Designing a minibinder against a DUF86 domain-containing protein

The target was a DUF86 domain-containing protein, with this sequence: MRREYKLFIQDILDSIKEIEEFVGDMDFNEFYSDRKTRSAVVLKIEIIEEATKNIPKEIKAKYKGLPWKNMAGMRDKTSHFYFGIDYKIVWNVIKKRLPEIKSEVENILKEMEKHKRNISCRNGFDKVPNKNKKEKKGKLPP

The starting minibinder had 77 residues: SDDEEELLRRFRVAIARFMAAIVADVMAANPDDPDAHRELTRLALELLRRARGRDDEAFMRAFLELLTAIVRIASRQ

Folding the sequences together gives this model.
């Protein structure tokens, strides 16, 4: 369960990158006027929500008191909620908030990969991953 | 693995801070809606509280509840 959080973190990062690609060098007026780009960005935000909603069944069963029915039906009605959305808020999320969290998420993912790689080195008696060897795994305090 | 748990906690805190910043933006866009401000503030504080805990399921629940409220309130305009 906790090890699969890396997949969720990666999905979030990928979605941020795709939103950035859709927007490119647009300014707000270009973004607001481009209905295709607005819809693609809203869809990517909905996919992020859906990725968090693909919570394993054992977790949903543990929290049976939550309105999972309403949350599941929210995806079907999310386009209705986004119908009246304040696109200035969406723009601020794209230009300010996503870059802030992107950097933090990238760093966390890199540390998770480095941490996982170090554990694997301990389990392999005969072989050390070449990259870890080249990176001088913390060997030498003089 | 205590190191993996620390990284997951850092991720949860990063998400909670991101959502709190969006809450501030939504509240600023709706200055005359004290019920929305109270609801969003309560949910953001709950998410931050859960982010520091070890119950991943409670964190995800709090995240979904806050996101739902953000979308609803931001879409009323």
């Amino acid at each position: 369960m906790r090890r699969e959080y890396k997949l969720f973190i990666q999905d979030i990062l990928d979605s941020i990158k795709e939103i950035e690609e859709f927007v490119g060098d647009m300014d707000f007026n270009e973004f607001y006027s481009d209905r295709k780009t607005r819809s693609a960005v809203v869809l990517k935000i909905e996919i992020i929500e859906e990725a968090t909603k693909n919570i394993p069944k054992e977790i949903k069963a543990k929290y049976k008191g939550l309105p999972w029915k309403n949350m599941a039906g929210m995806r079907d009605k999310t386009s209705h909620f986004y119908f009246g959305i304040d696109y200035k808020i969406v723009w601020n999320v794209i230009k300010k908030r996503l870059p802030e969290i992107k950097s933090e998420v990238e760093n966390i993912l890199k540390e998770m990969e480095k941490h996982k790689r170090n554990i694997s080195c301990r389990n392999g008696f005969d072989k050390v991953p070449n990259k870890n060897k080249k990176e001088k795994k913390g060997k030498l305090p003089p | 693995s205590d190191d993996e748990e620390e990284l997951l906690r850092r991720f949860r805190v990063a998400i909670a801070r991101f959502m709190a910043a969006i809450v501030a933006d939504v509240m600023a866009a709706n200055p005359d809606d004290p019920d929305a401000h109270r609801e969003l503030t309560r949910l953001a504080l709950e998410l931050l509280r859960r982010a520091r805990g070890r119950d991943d399921e409670a964190f995800m629940r709090a995240f979904l509840e806050l996101l739902t409220a953000i979308v609803r309130i931001a879409s009323r305009q």

The site was mostly helical. The binder's first helix lay along hydrophobic target residues, including Ile9, Ile101, Ile108 and Met112, with salt bridges to the target's Arg2, Arg97 and Glu111. Its third helix reached from the target's Tyr63 and Trp68 to Tyr82 and Asp86. All the structures and binding calls here came from prediction, and none was measured. Each design made substitutions in the incumbent, the best binder up to that point, and was compared with it.

Here's what Phe18→Gly + Asn30→Arg + Val71→Leu did to the starting binder: it lowered predicted affinity. Phe18 had rested against the target's Arg97, Leu98 and Ile101, and Val71 against its Tyr82, while Asn30 had no regular partner. The variant could not be placed reliably. Losing the aromatic ring was a plausible cause, though the substitutions were not tested separately.

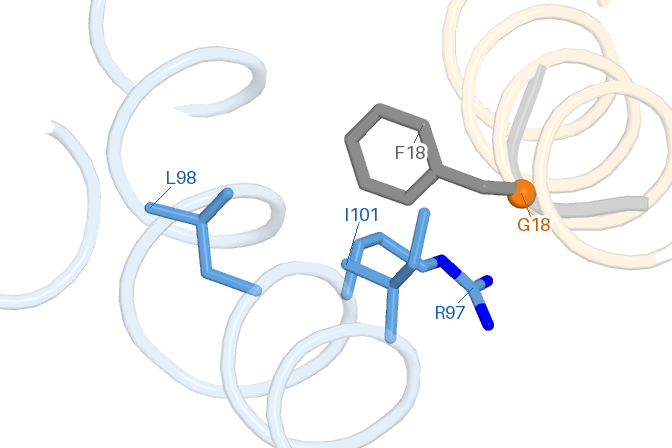
Phe18→Gly is overlaid on the earlier pose, with the old side chain in gray, the new residue in orange and the target's Arg97, Leu98 and Ile101 in blue. Throughout, dashed lines are the polar contacts of just the one model drawn; a bond that most other predictions lack is treated as absent in the text.

The computed binding verdict on Asp3→Glu + Glu57→Arg + Thr68→Ser: worsened. Asp3 had touched the target's His115, Glu57 its Ile59, Lys62 and Tyr63, and Thr68 had grazed its Met74. No dependable complex emerged. Reversing a charge beside a target lysine may have been unfavorable, and the starting binder stayed the incumbent.

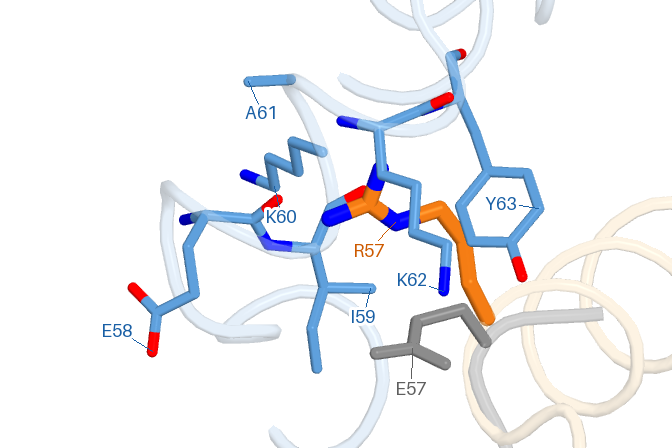
Glu57→Arg is overlaid on the earlier pose beside the target's Ile59, Lys62 and Tyr63.

In terms of predicted binding, Leu64→Gly + Val71→Leu made the binder far superior to the incumbent. Leu64 had sat against the target's Ile55, Trp68 and Met71, whereas glycine only brushed its Thr52. The longer Leu71 reached the target's Ile45. Elsewhere, the binder's Glu4 gained a salt bridge to target Lys6, and its Phe59 met target Tyr5, while contacts from its Glu57 to target Ile59 and its Arg61 to target Tyr63 disappeared. Removing bulk at one position and adding reach at another may have let the third helix settle differently. Both substitutions were carried forward.

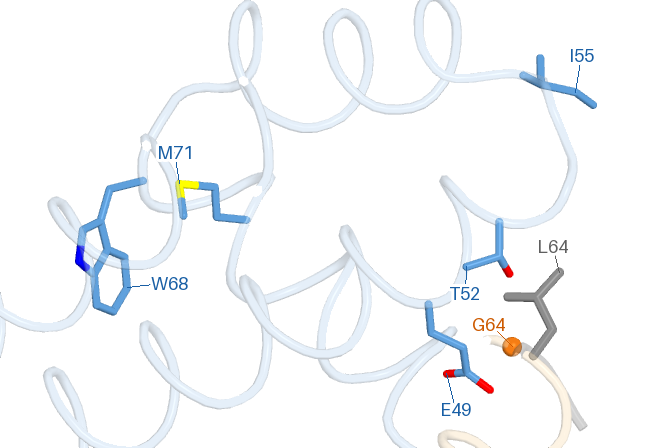
Leu64→Gly is shown with the target's Thr52, Ile55, Trp68 and Met71.

What Phe11→Ile + Asn30→Tyr + Thr68→Ser did to modelled binding was improve it. Position 11 stayed hydrophobic, keeping the target's Ile9 and exchanging its Tyr5 and Val105 for Ile108 and Leu109. In the binder's loop, Tyr30 hydrogen-bonded to target Asp86 and leaned on target Ile89, a pairing that suits a ring tipped with a hydroxyl. Ser68 kept threonine's hydrogen bond to target Glu49 and added one to target Lys53. Any of these could have helped, and all three entered the incumbent.

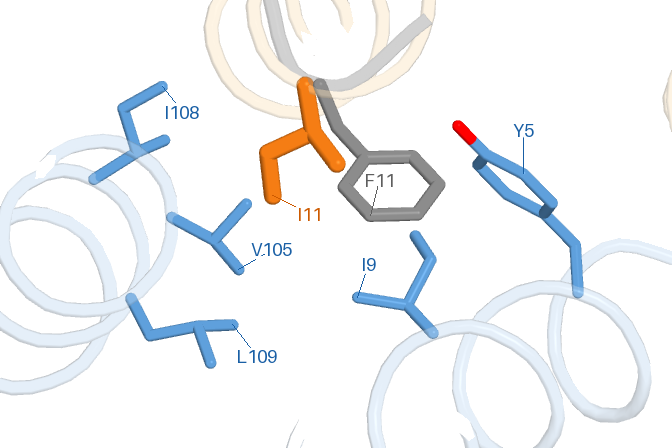
Phe11→Ile is shown among the target's Tyr5, Ile9, Val105, Ile108 and Leu109.

Glu4→Leu + Leu71→Thr greatly weakened predicted binding. Leucine could not replace Glu4's salt bridge to the target's Lys6, and threonine offered a smaller, more polar surface where Leu71 had met the target's Ile45 and Tyr82. Either loss might have mattered, but the variant had no trustworthy bound arrangement to inspect.

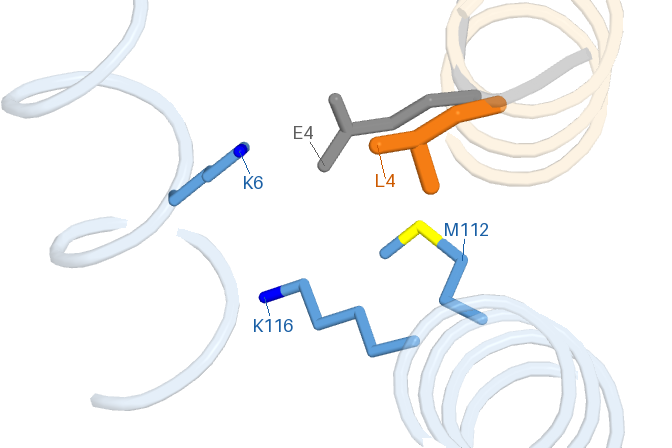
Glu4→Leu is overlaid on the earlier pose near the target's Lys6, Met112 and Lys116.

Here's what Arg12→Lys + Ala14→Leu + Ile15→Val did: it lowered computed affinity. Lys12 kept arginine's contact with target Tyr5, and Leu14 spread from the target's Glu104 onto its Ile101 and Val105. However, target Ile12 lost both a light touch from position 15 and its packing with the binder's Phe63. The extra bulk at 14 may have disturbed the fit nearby, so more contact at one position need not help the whole.

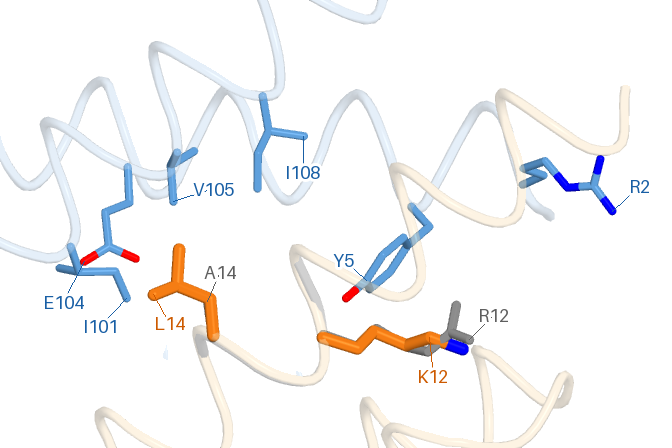
Ala14→Leu and Arg12→Lys are shown with the target's Tyr5, Ile101, Glu104 and Val105.

The predicted binding verdict on Leu7→Val + Ile11→Gln + Phe63→Val: sharply worsened. Leu7 had covered the target's Ile108, Glu111 and Met112, Ile11 its Ile9, Ile108 and Leu109, and Phe63 its Phe8, Ile12 and Ile48. The variant found no convincing placement. Shrinking two side chains and making the third polar probably stripped too much from the hydrophobic center of the interface.

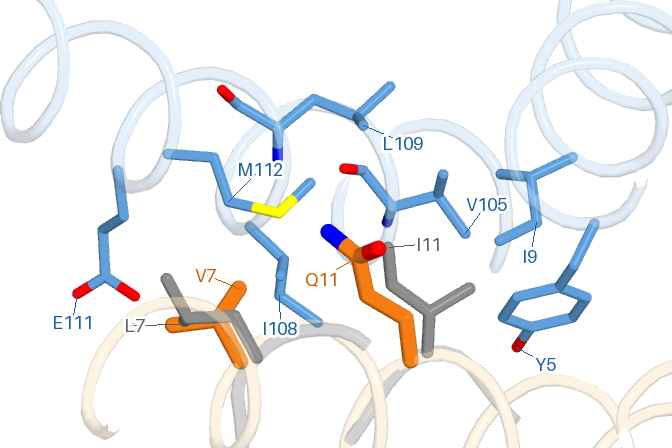
Ile11→Gln and Leu7→Val are overlaid on the earlier pose against the target's Ile9, Ile108, Leu109 and Met112.

For expected binding, Glu5→Thr + Arg10→Val + Leu71→Ile left the binder far inferior to the incumbent. It removed the charges that had paired Glu5 with target Arg2 and Arg10 with target Glu111, and it moved the branch point of the side chain facing target Ile45. With the complex uncertain, lost salt bridges and altered shape both remained possible explanations.

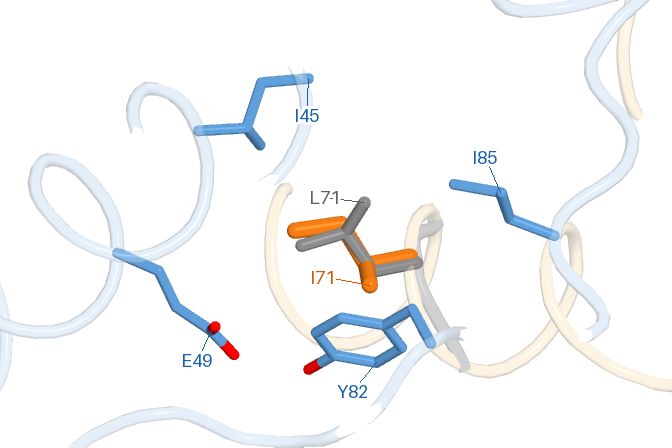
Leu71→Ile is overlaid on the earlier pose beside the target's Ile45, Glu49, Tyr82 and Ile85.

Relative to the incumbent, what Arg61→Thr + Ala74→Ile did to predicted binding was improve it. Position 61 had no lasting target contact before or after. Ile74 preserved the backbone hydrogen bond to target Asp86 and extended a hydrophobic side chain onto target Ile89, while the binder's Asp3 gained a hydrogen bond to target His115. The added packing offered a reasonable explanation, although an indirect effect of Thr61 could not be excluded. This design became the incumbent.

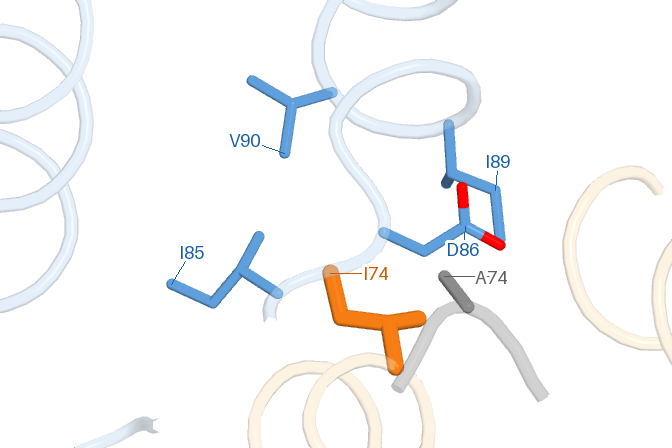
Ala74→Ile is shown with the target's Ile85, Asp86, Ile89 and Val90.

Phe18→Gly + Ala21→Tyr + Tyr30→Arg severely weakened modelled binding. It took one ring away from the target's Leu98 and Ile101 and another from its Asp86 and Ile89, and introduced a large side chain where alanine had fitted against target Arg97. The binder's position became unreliable, perhaps through both lost packing and crowding.

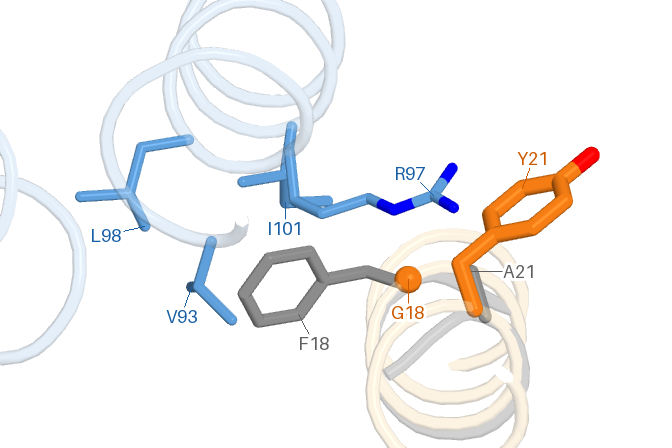
Ala21→Tyr and Phe18→Gly are overlaid on the earlier pose by the target's Val93, Arg97, Leu98 and Ile101.

Here's what Ala14→Tyr + Tyr30→Lys did: it lowered predicted affinity a great deal. Tyr14 reached the target's Ile108 as well as Glu104, but Lys30 lost the hydrogen bond to target Asp86 and only skimmed target Ile89. Hydrogen bonds to the target's Tyr5 and Asn92 also went, although the binder's Arg76 picked up target Phe83 and Gly84. A positive charge near an aspartate was apparently no substitute for tyrosine, or bulk at 14 was again costly, or both.

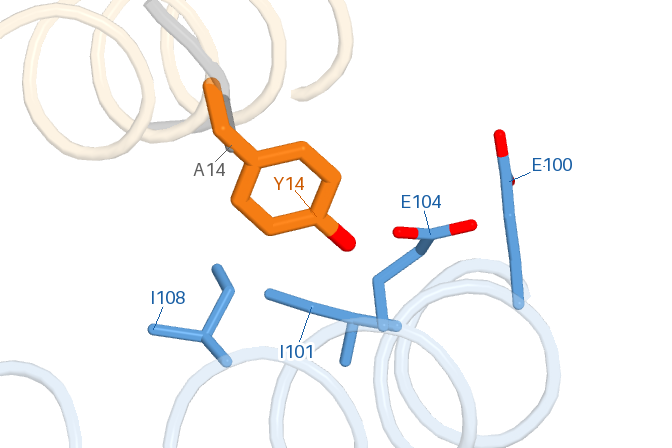
Ala14→Tyr is shown with the target's Glu100, Ile101, Glu104 and Ile108.

The computed binding verdict on Arg54→Asp + Met60→Gln: about steady. Position 54 gave up only a faint contact with target Arg2. Gln60 kept methionine's contact with the target's Phe8, traded its Tyr5 for Thr52, and hydrogen-bonded to its backbone at Ala51. The binder's Leu8 lost a backbone hydrogen bond to target Tyr5. Gains and losses may have cancelled, and the incumbent was retained.

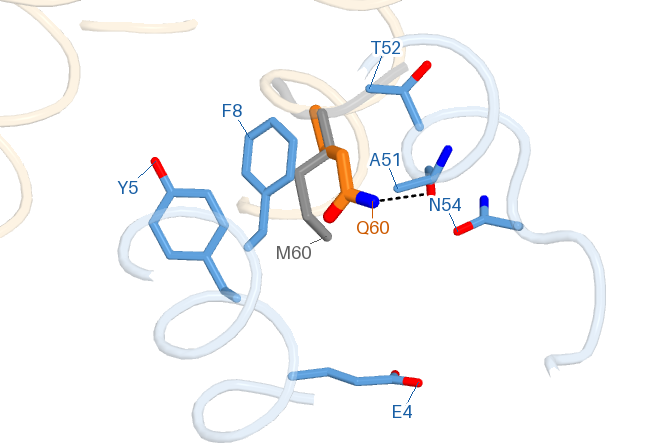
Met60→Gln is shown among the target's Tyr5, Phe8, Ala51 and Thr52.

In terms of predicted binding, Leu7→Ile + Leu8→Asp + Phe18→Asp made the binder much inferior to the incumbent. Leu8 had nestled among the target's Arg2, Tyr5, Lys6 and Met112, with Leu7 also touching that methionine. No credible complex resulted. Although Leu8 and Phe18 both had positively charged target neighbors, they had been packing against them, and short, charged aspartates were probably poor replacements.

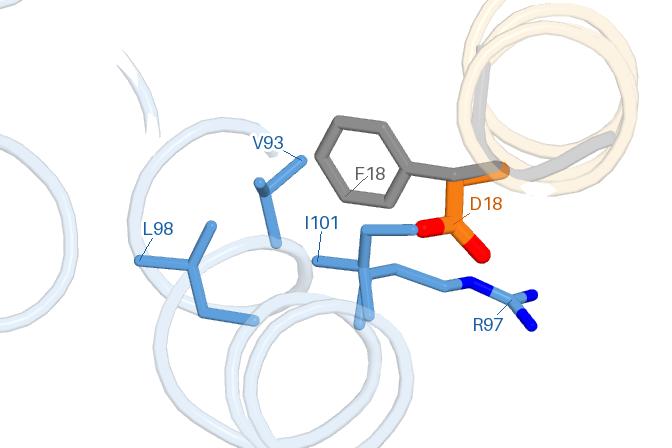
Phe18→Asp is overlaid on the earlier pose against the target's Arg97, Leu98 and Ile101.

What Asp2→Met + Asp55→Tyr did to computed binding was reduce it greatly. Neither binder aspartate had held a consistent contact with the target, yet the variant could not be positioned with any certainty. The contacts did not explain this result.

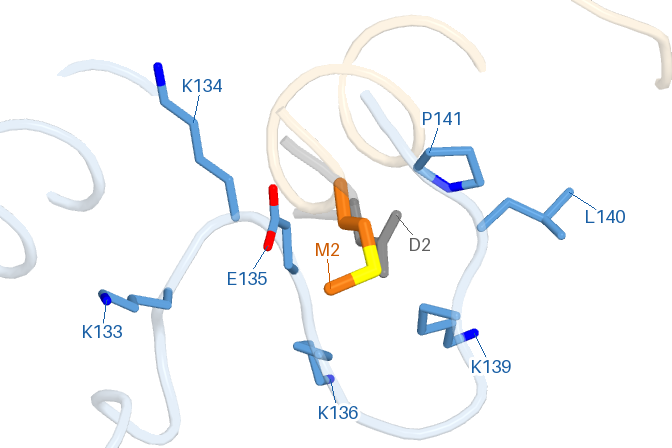
Asp2→Met is overlaid on the earlier pose with the target's Lys133, Lys134, Glu135 and Lys136.

Phe18→Trp + Glu57→Trp + Leu71→Val weakened predicted binding. Trp18 kept phenylalanine's partners and added a hydrogen bond to the backbone of target Arg97, and Trp57 touched the target's Pro56 as well as Met1. Val71, however, lost target Tyr82 and scarcely reached target Ile45. That shortening may have outweighed the additions, though neither tryptophan was tested alone.

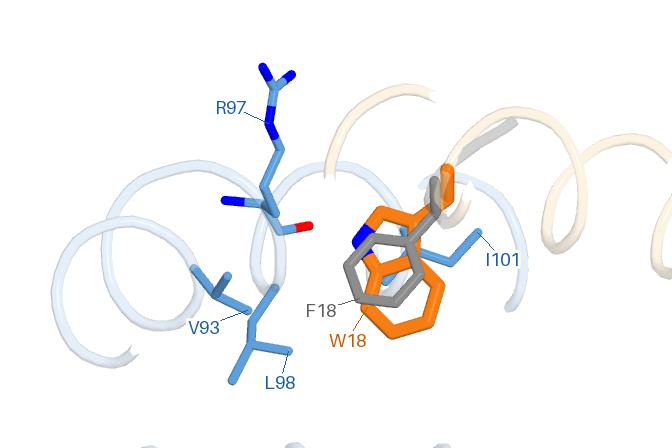
Phe18→Trp is shown with the target's Val93, Arg97, Leu98 and Ile101.

Here's what Glu57→Tyr + Ser68→His did: it left expected affinity essentially unchanged. Tyr57 let go of the target's Met1, while His68 maintained the hydrogen bond to its Glu49. Histidine could apparently fill serine's role, but neither substitution was carried forward.

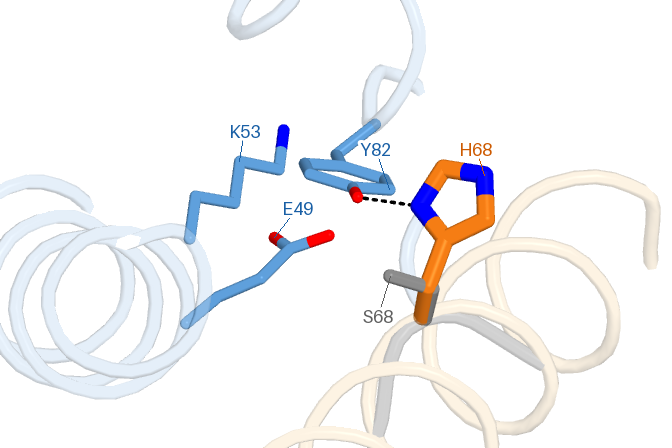
Ser68→His is shown beside the target's Glu49, Lys53 and Tyr82.

The best design overall therefore carried Phe11→Ile + Asn30→Tyr + Arg61→Thr + Leu64→Gly + Thr68→Ser + Val71→Leu + Ala74→Ile. Its interface was modelled with confidence, and its predicted binding ranked far above that of the start.

Its sequence was: SDDEEELLRRIRVAIARFMAAIVADVMAAYPDDPDAHRELTRLALELLRRARGRDDEAFMTAFGELLSAILRIISRQ

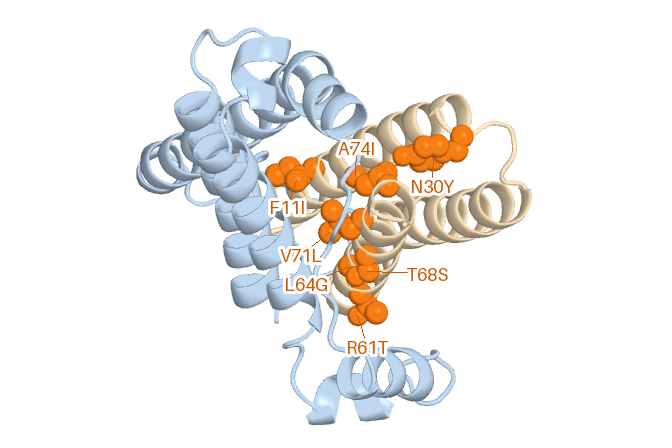
The whole final complex is shown with the target in pale blue, the binder in pale orange and the side chains that differ from the start as orange spheres.

So what did this target want? Because substitutions always came in groups, the lessons for single positions were inferences. On the binder's first helix, the predictions favored a hydrophobic face of Leu7, Leu8, Ile11 and Phe18, with small alanines at 14 and 21. Around it they favored complementary charges, with the binder's Glu4, Glu5, Arg10 and Asp25 meeting the target's Lys6, Arg2, Glu111 and Arg97, respectively. In the binder's loop, they favored tyrosine at 30, able both to pack and to donate a hydrogen bond.

On the binder's third helix, they favored an aromatic ring at 63, glycine at 64 together with leucine at 71, a hydrogen-bond donor at 68 facing target Glu49, and isoleucine at 74 against target Ile89. They went against designs that shrank the central hydrophobic side chains or made them polar, added bulk at 14 or 21, put a positive charge at 30, replaced Leu71 with a beta-branched residue, or gave up the salt bridges along the edge.